Mutating a minibinder against Cmr5

The target is the bacterial CRISPR type III-B/RAMP module-associated protein Cmr5.

Target sequence: MTNLDFLSMKTGQAMVEGKGPVKDKENVATKGLGVLLENGPYGLMLYLQTAKSDIAKHYLKELVGLCGEKHVAIYLGKPAPSGQNLKEIAAWLRELAQELERYLFVKGLWEQSLTYARYHAKALDDGGASGASKAQEEGE

Starting binder sequence: MSNLSIEEVIELAGSYIKKKDYKSLKELKQGYGNKRFAAYMIVFAFKQFIKENPNASERQKEILEKLKAALEDPDKVLEILSSYA

The two are predicted to dock like this:
């Protein structure tokens, strides 16, 4: 049994567990979500590829990796590329776009994942700023 | 929360399409727990059915074209199925 909400939550969390400032993780997730909603998965792939950011590269890796989950990959009918070869990712997305229901399925998964990533990044920033950082400064 | 797997939804959808049981087809969204993804999988199953069944009725081909046009609005997809149920 495949729980798509759980897969999306795990992917969103994995995005923000990468390196880089939490504020930048939130910003990339927010901007990426806007690009996804307006331009779809291909537009998001181009945005993340051209952002020249380790955070953006990590996000793309995690989003493509979600589509490699066994049951998702079977539904999509073509395994997502396992590496970060951007020509392969682009070709894979172009093939999916020929079958709009599969393309929109990916859009939905990526939308949920970026939404969770944004919320996780926001929670880490708020929790770190208001809780741990404040307490540590005062206690030391 | 999802109770049916992707494979289960597609299998059931294909069976309901073959039987022309569009009421049961629409109700798969309840078993899956997310109407957006269920709508996409239902349209996929319909496309598979038409591809695999050259004797599919003109009505079934018409239904598929309407569903494809409504894909970005899952509520509309389900409304179309209701109108044929």
């Amino acid at each position: 049994m495949t729980n798509l909400d759980f897969l999306s939550m795990k992917t969103g969390q994995a995005m923000v567990e990468g390196k880089g400032p939490v504020k930048d993780k939130e910003n990339v997730a927010t901007k990426g979500l806007g690009v996804l909603l307006e331009n779809g998965p291909y537009g998001l792939m181009l945005y993340l590829q051209t952002a020249k950011s380790d955070i953006a590269k990590h996000y793309l890796k995690e989003l493509v990796g979600l589509c490699g989950e066994k049951h998702v990959a079977i539904y999509l009918g073509k395994p997502a590329p396992s590496g970060q070869n951007l020509k392969e990712i682009a070709a894979w997305l172009r093939e999916l776009a020929q079958e709009l229901e599969r393309y929109l399925f990916v859009k939905g998964l990526w939308e949920q994942s970026l939404t969770y990533a944004r919320y996780h990044a926001k929670a880490l920033d708020d929790g770190g700023a208001s809780g741990a950082s404040k307490a540590q400064e005062e206690g030391e | 929360m999802s109770n049916l797997s992707i494979e289960e939804v597609i299998e059931l959808a294909g069976s309901y399409i073959k039987k022309k049981d569009y009421k049961s087809l629409k109700e798969l969204k309840q078993g899956y727990g997310n109407k957006r993804f269920a709508a996409y999988m239902i349209v996929f199953a319909f496309k598979q059915f038409i591809k695999e069944n050259p004797n599919a009725s003109e009505r079934q081909k018409e239904i598929l074209e309407k569903l494809k046009a409504a894909l970005e609005d899952p509520d509309k997809v389900l409304e179309i199925l209701s109108s044929y149920a």

All structures here are computed models, so every effect on binding is a prediction and not a measurement.

The Y32W mutant is predicted to bind less tightly than the starting design, which is our reference until a mutant improves on it. Binder Y32 sits in a loop and rests against target L4. With tryptophan there, the complex cannot be modeled reliably, so we can only infer that the larger ring is a poorer fit.

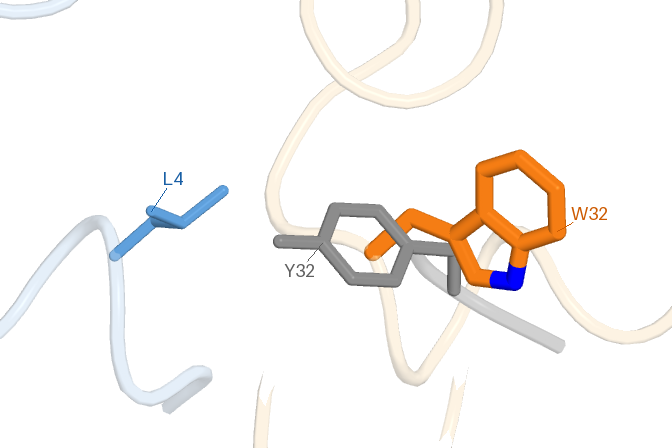
Y32W beside target L4, with the old side chain in gray, the new one in orange and the target in blue. These views use one predicted model apiece and draw its polar contacts as dashes; the text follows the consensus of the predictions, so the two can differ.

With F37L/L71Y, the predicted complex is much looser than the reference. Binder F37, on helix 3, lies against target L4, F105, G108, L109 and Q112, while L71, on helix 4, meets target L100 and E101. The mutant has no dependable placement. Shrinking one hydrophobic contact and enlarging the other could each do harm.

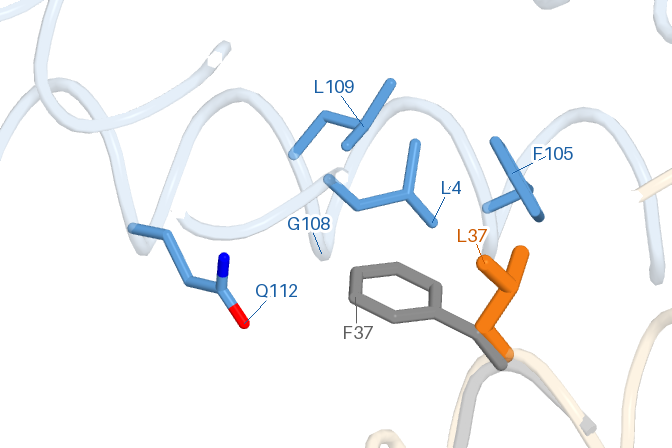
F37L, laid onto the earlier design's pose, with target L4, F105, G108, L109 and Q112.

The binder with G33D is predicted to outbind the reference by a wide margin. Neither glycine nor aspartate at this loop position touches the target consistently, and neighboring Y32 even loses its contact with target L4, so contacts do not explain the gain. Replacing a flexible glycine may steady the loop leading into helix 3. G33D is carried forward as the new reference.

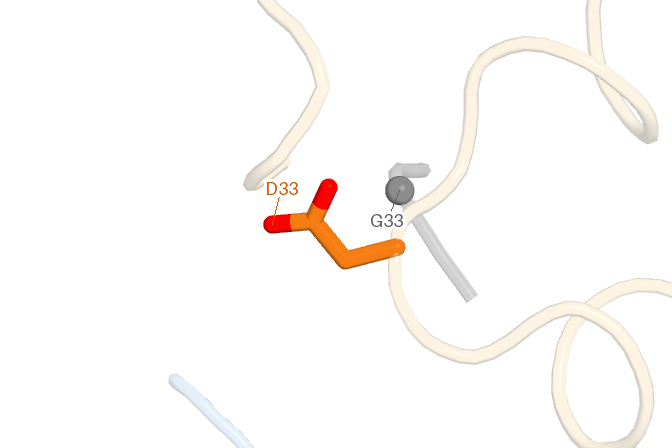
G33D, with no target residue close enough to be drawn.

Y40H gives a complex expected to bind far less tightly than the reference. From helix 3, binder Y40 covers target E101, L104 and F105 and has a backbone hydrogen bond with target Y75. The histidine mutant cannot be placed with confidence. Its smaller, more polar ring probably makes a poor cover for leucine and phenylalanine.

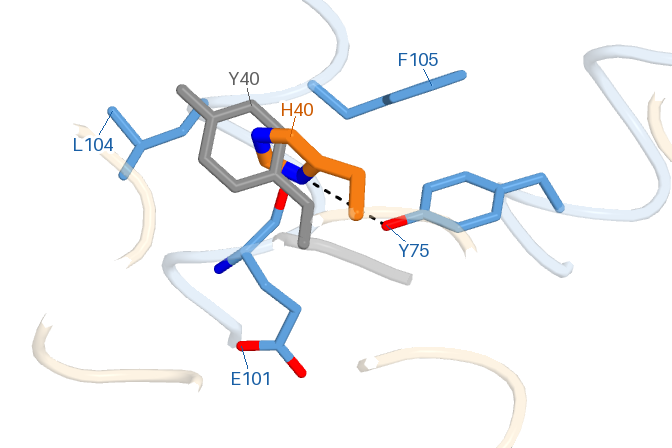
Y40H with target Y75, E101, L104 and F105.

The complex bearing F37Y/M41F is likely much looser than the reference. Binder Y37 keeps most of the phenylalanine's contacts and hydrogen bonds to target Q112 and the backbone of G108 and L109. On the same helix, F41 touches target Y75 as well as F105, the methionine's partner. Elsewhere, binder E7 gains target I74, but I6 loses V72 and F105. The added bulk may displace helix 1, though neither mutation can be singled out. Extra hydrogen bonds evidently do not guarantee a better prediction.

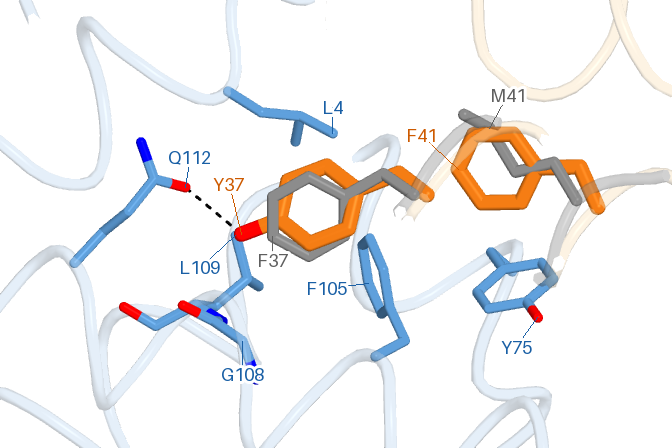
F37Y/M41F with target L4, Y75, F105, G108, L109 and Q112.

In the models, E8F/F44D badly underperforms the reference and leaves the binding mode uncertain. Binder E8, on helix 1, has no regular partner, whereas F44, on helix 3, lies against target Y75 and R102. F44D is the likelier culprit, since it removes a ring and brings negative charge near target E99 and E101, but it is not tested alone.

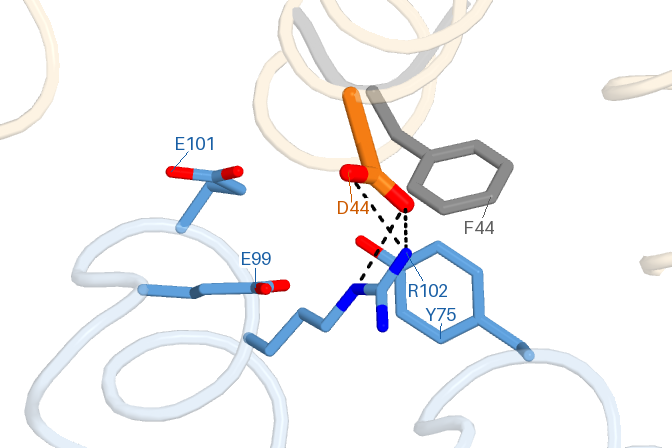
F44D with target Y75, E99, E101 and R102.

The V43N mutant is predicted to bind much less tightly than the reference. Binder V43, on helix 3, rests against target E101, which asparagine only grazes. Binder Y40 also loses E101, and a new hydrogen bond from binder N34 to target Q112 does not compensate. A compact nonpolar side chain seems to support the packing here better than an amide.

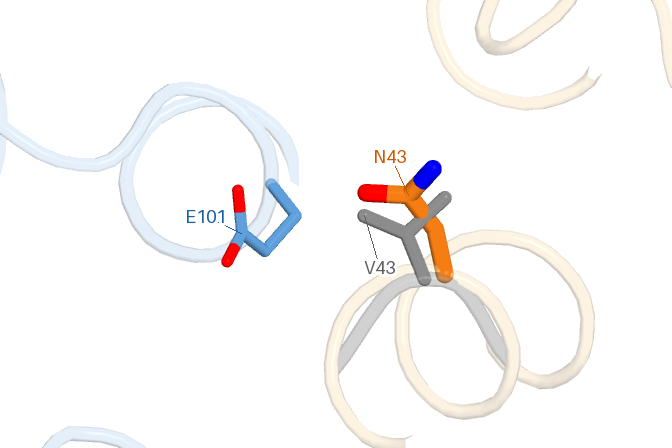
V43N with target E101.

With F37M, the complex is likely far looser than the reference, and its arrangement is unresolved. This time position 37 changes alone. Methionine is still hydrophobic, so the result suggests that the patch around target L4, F105 and L109 needs the flat, rigid shape of phenylalanine too.

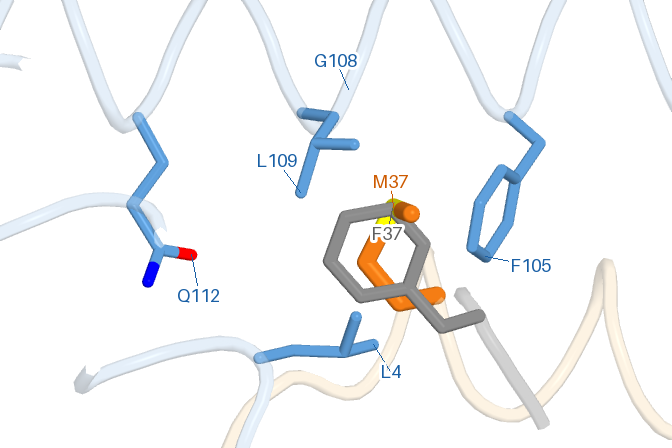
F37M with target L4, F105, G108, L109 and Q112.

The binder with V43P is predicted to fall well short of the reference. Valine's contact with target E101 gives way to a model too uncertain to read. Proline lacks the backbone NH that a helix needs, and may distort helix 3 between the interface residues Y40 and F44.

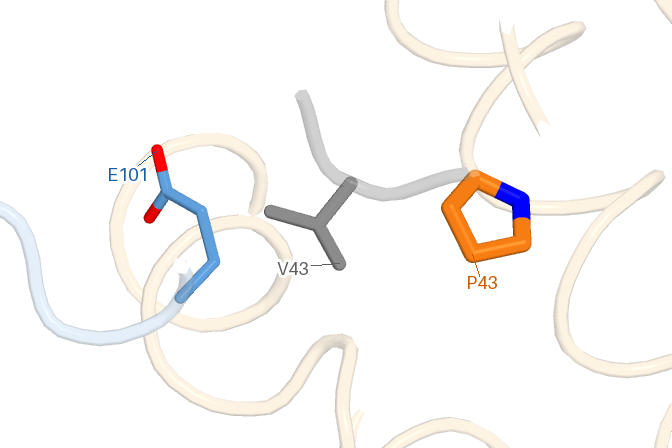
V43P, laid onto the earlier design's pose, with target E101.

N3L/F44Y yields much weaker predicted binding than the reference. Near the binder's N terminus, leucine brushes target M1 just as asparagine does. Y44 stays against target Y75 but trades phenylalanine's packing on R102 for a hydrogen bond. That exchange may be a poor one, although N3L could contribute.

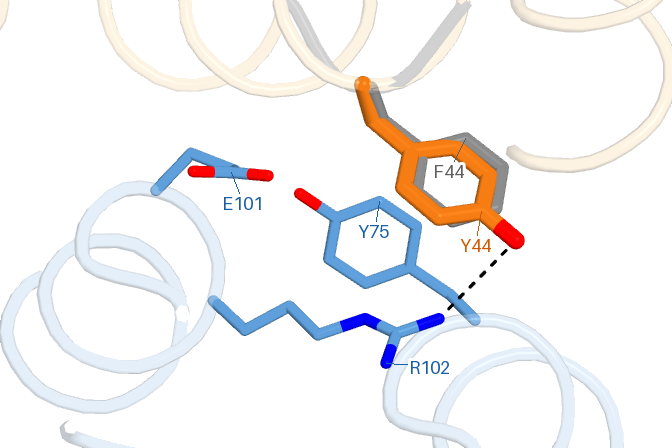
F44Y with target Y75, E101 and R102.

The complex with the N3Y/E72F binder is likely much looser than the reference. Both positions lie in loops, with binder N3 only skimming target M1 and E72 leaning on target L104. An aromatic ring might seem a natural partner for leucine, but no credible placement emerges, and the old contacts do not tell us which mutation is responsible.

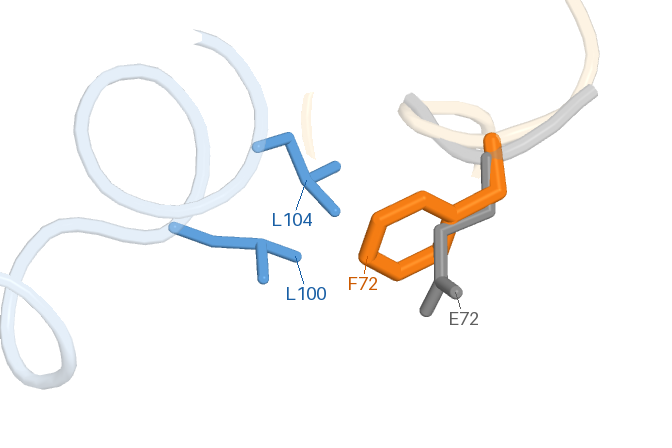
E72F, laid onto the earlier design's pose, with target L100 and L104.

Y40M/K47L is predicted to underperform the reference severely, again without a clear binding mode. It removes the binder's ring over target L104 and F105 along with the charge of K47, which forms salt bridges from helix 3 to target E99 and E101. Leucine cannot pair with these acids, and either loss could matter.

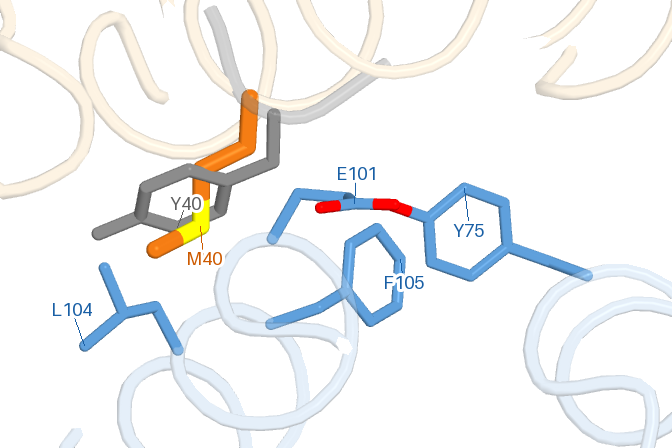
Y40M, laid onto the earlier design's pose, with target Y75, E101, L104 and F105.

The N3M/F37E mutant is expected to bind far less tightly than the reference, and its position on the target is uncertain. Binder N3 has little contact to lose. Glutamate at 37 would put a charge against target L4, F105 and L109, which is the more plausible cause given the result with F37M.

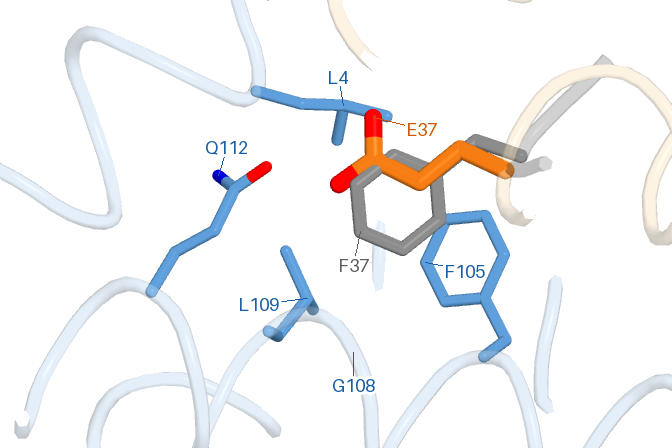
F37E, laid onto the earlier design's pose, with target L4, F105, G108, L109 and Q112.

With E7R/E72L, the predicted complex is much looser than the reference. Binder E7, on helix 1, touches and hydrogen bonds to target H71, while arginine finds no lasting partner. L72 keeps the contact with target L104, and binder N34 gains a hydrogen bond to target Q112. Losing H71 is the visible cost, though both mutants that make position 72 hydrophobic fare poorly.

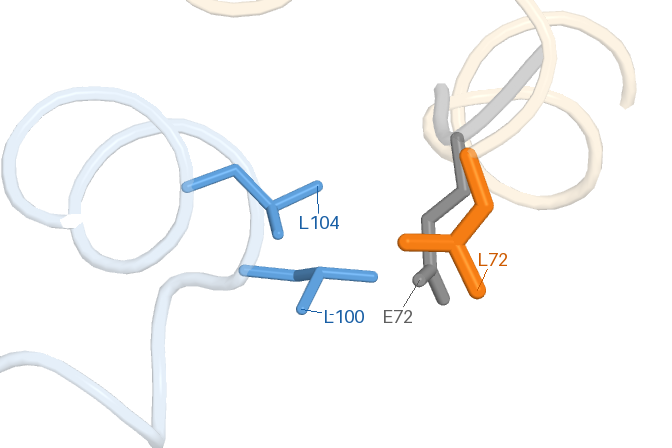
E72L with target L100 and L104.

The binder with K47R trails the reference by a large predicted margin. Arginine keeps the positive charge that pairs with target E99 and E101, yet the complex no longer models convincingly. Charge alone appears insufficient, perhaps because the broad guanidinium group fits less well than lysine's amine.

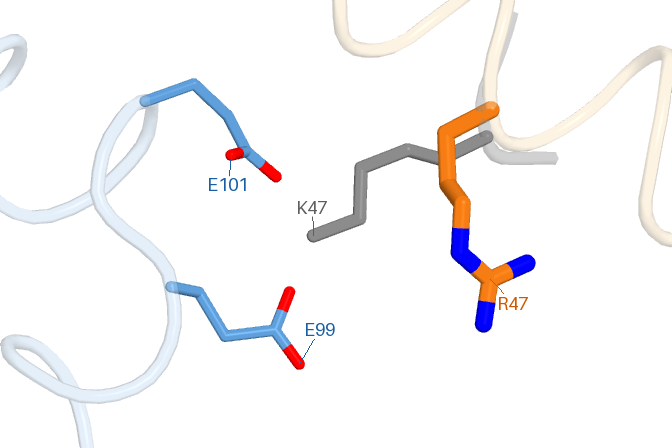
K47R, laid onto the earlier design's pose, with target E99 and E101.

E7M/Y40R is predicted to bind far less tightly than the reference, with no trustworthy arrangement of the chains. Methionine cannot reproduce binder E7's hydrogen bond to target H71, and arginine puts a charge where Y40 covers target L104 and F105. The effects cannot be separated, but the result agrees with Y40H.

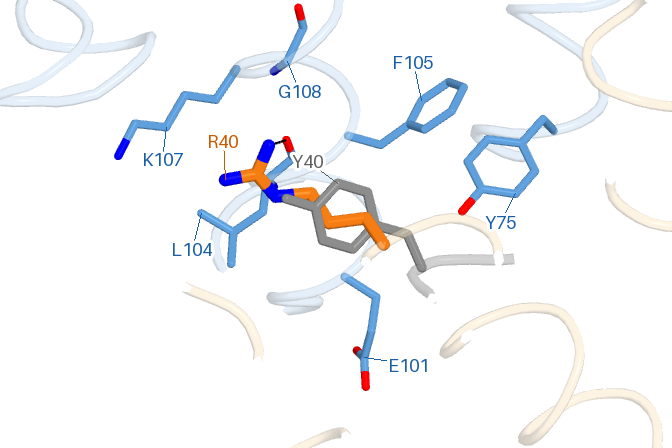
Y40R with target Y75, E101, L104, F105, K107 and G108.

The complex bearing V43I is likely much looser than the reference. Isoleucine adds just one carbon to the binder valine that touches target E101, yet the placement becomes unreliable. The contacts offer no clear explanation. Together with V43N and V43P, this suggests a narrow tolerance for shape at this point in helix 3.

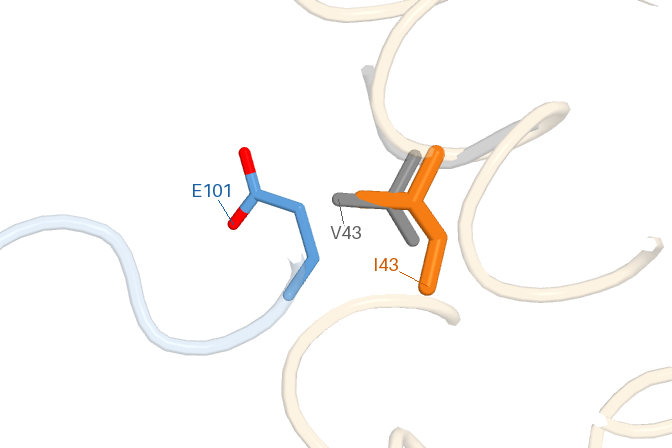
V43I with target E101.

The binder with L12K/F49Y is predicted to outbind the reference. Neither position, on helices 1 and 3 respectively, engages the target steadily before or after. Elsewhere, binder E7 gains target I74, Y32 regains target L4, and D33 comes near the like-charged target D5. Meanwhile binder I6 loses target L4 and F105, and E72 loses L104. The benefit is presumably indirect, perhaps a shift in how the helices sit, and cannot be assigned to either mutation. Both join G33D in the new reference.

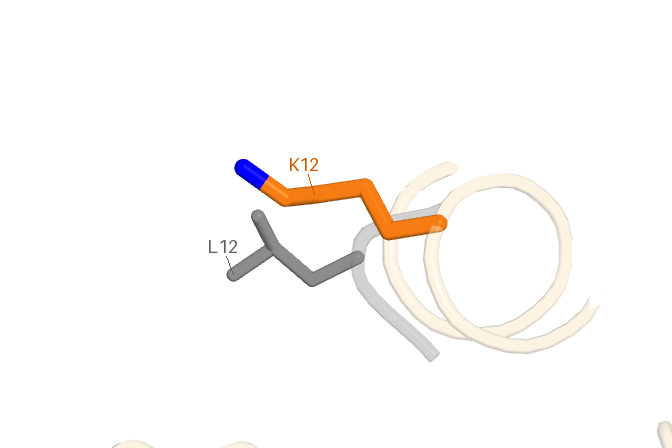
L12K, with no target residue close enough to be drawn.

The M1N/P74E mutant is predicted to bind about as tightly as the reference. Neither the binder's first residue nor position 74, on helix 5, has a consistent target contact in either design. The binder adopts a different pose, so the tie does not show that the mutations are structurally neutral. They are not kept.

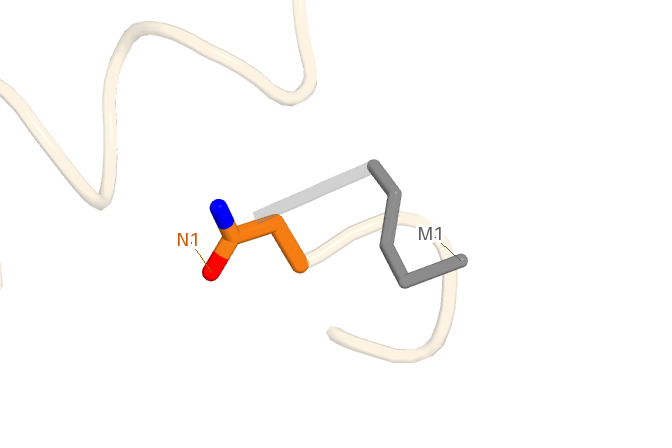
M1N, with the old binder laid onto the new pose and no target residue close enough to be drawn.

The best design overall is L12K/G33D/F49Y. It has a confidently modeled interface and is predicted to bind much more tightly than the starting design.

Final binder sequence: MSNLSIEEVIEKAGSYIKKKDYKSLKELKQGYDNKRFAAYMIVFAFKQYIKENPNASERQKEILEKLKAALEDPDKVLEILSSYA

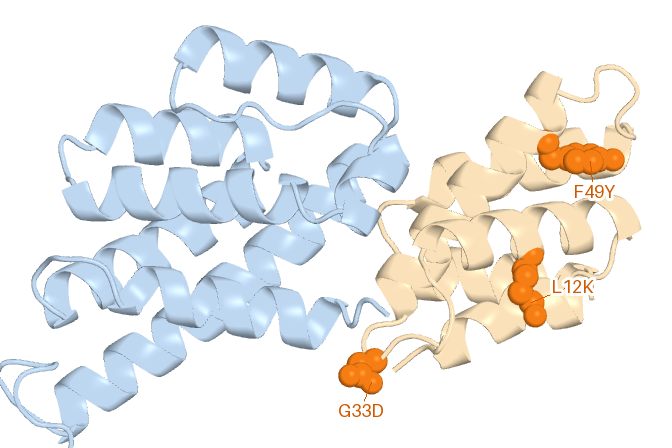
The whole final complex, with the target in pale blue, the binder in pale orange and the side chains that differ from the start as orange spheres.

Against Cmr5, the predictions favor a binder whose helix 3 presents closely fitted rings: F37 against target L4, F105, G108, L109 and Q112, Y40 over E101, L104 and F105, and F44 against Y75, E101 and R102. Binder M41 lies against target Y75 and F105, and K47 supplies a lysine for target E101. Valine is preferred at 43, even though it has no steady contact in the final model. Single mutations support the choices at 37, 40, 43 and 47, whereas the evidence at 41 and 44 comes from pairs.

Around this core, the favored design sets hydrophobic I6 and I10 against target Y75, E7 against H71, Y32 against L4 and L71 against L100, while R36 forms a salt bridge with target E111. The predictions argue against putting charge on the hydrophobic patch, adding hydroxyls or bulk to the core, or trusting conservative swaps such as V43I and K47R. The gains come from positions without steady target contacts, so the models favor preserving the binding face and tuning the loop and helices that hold it in place.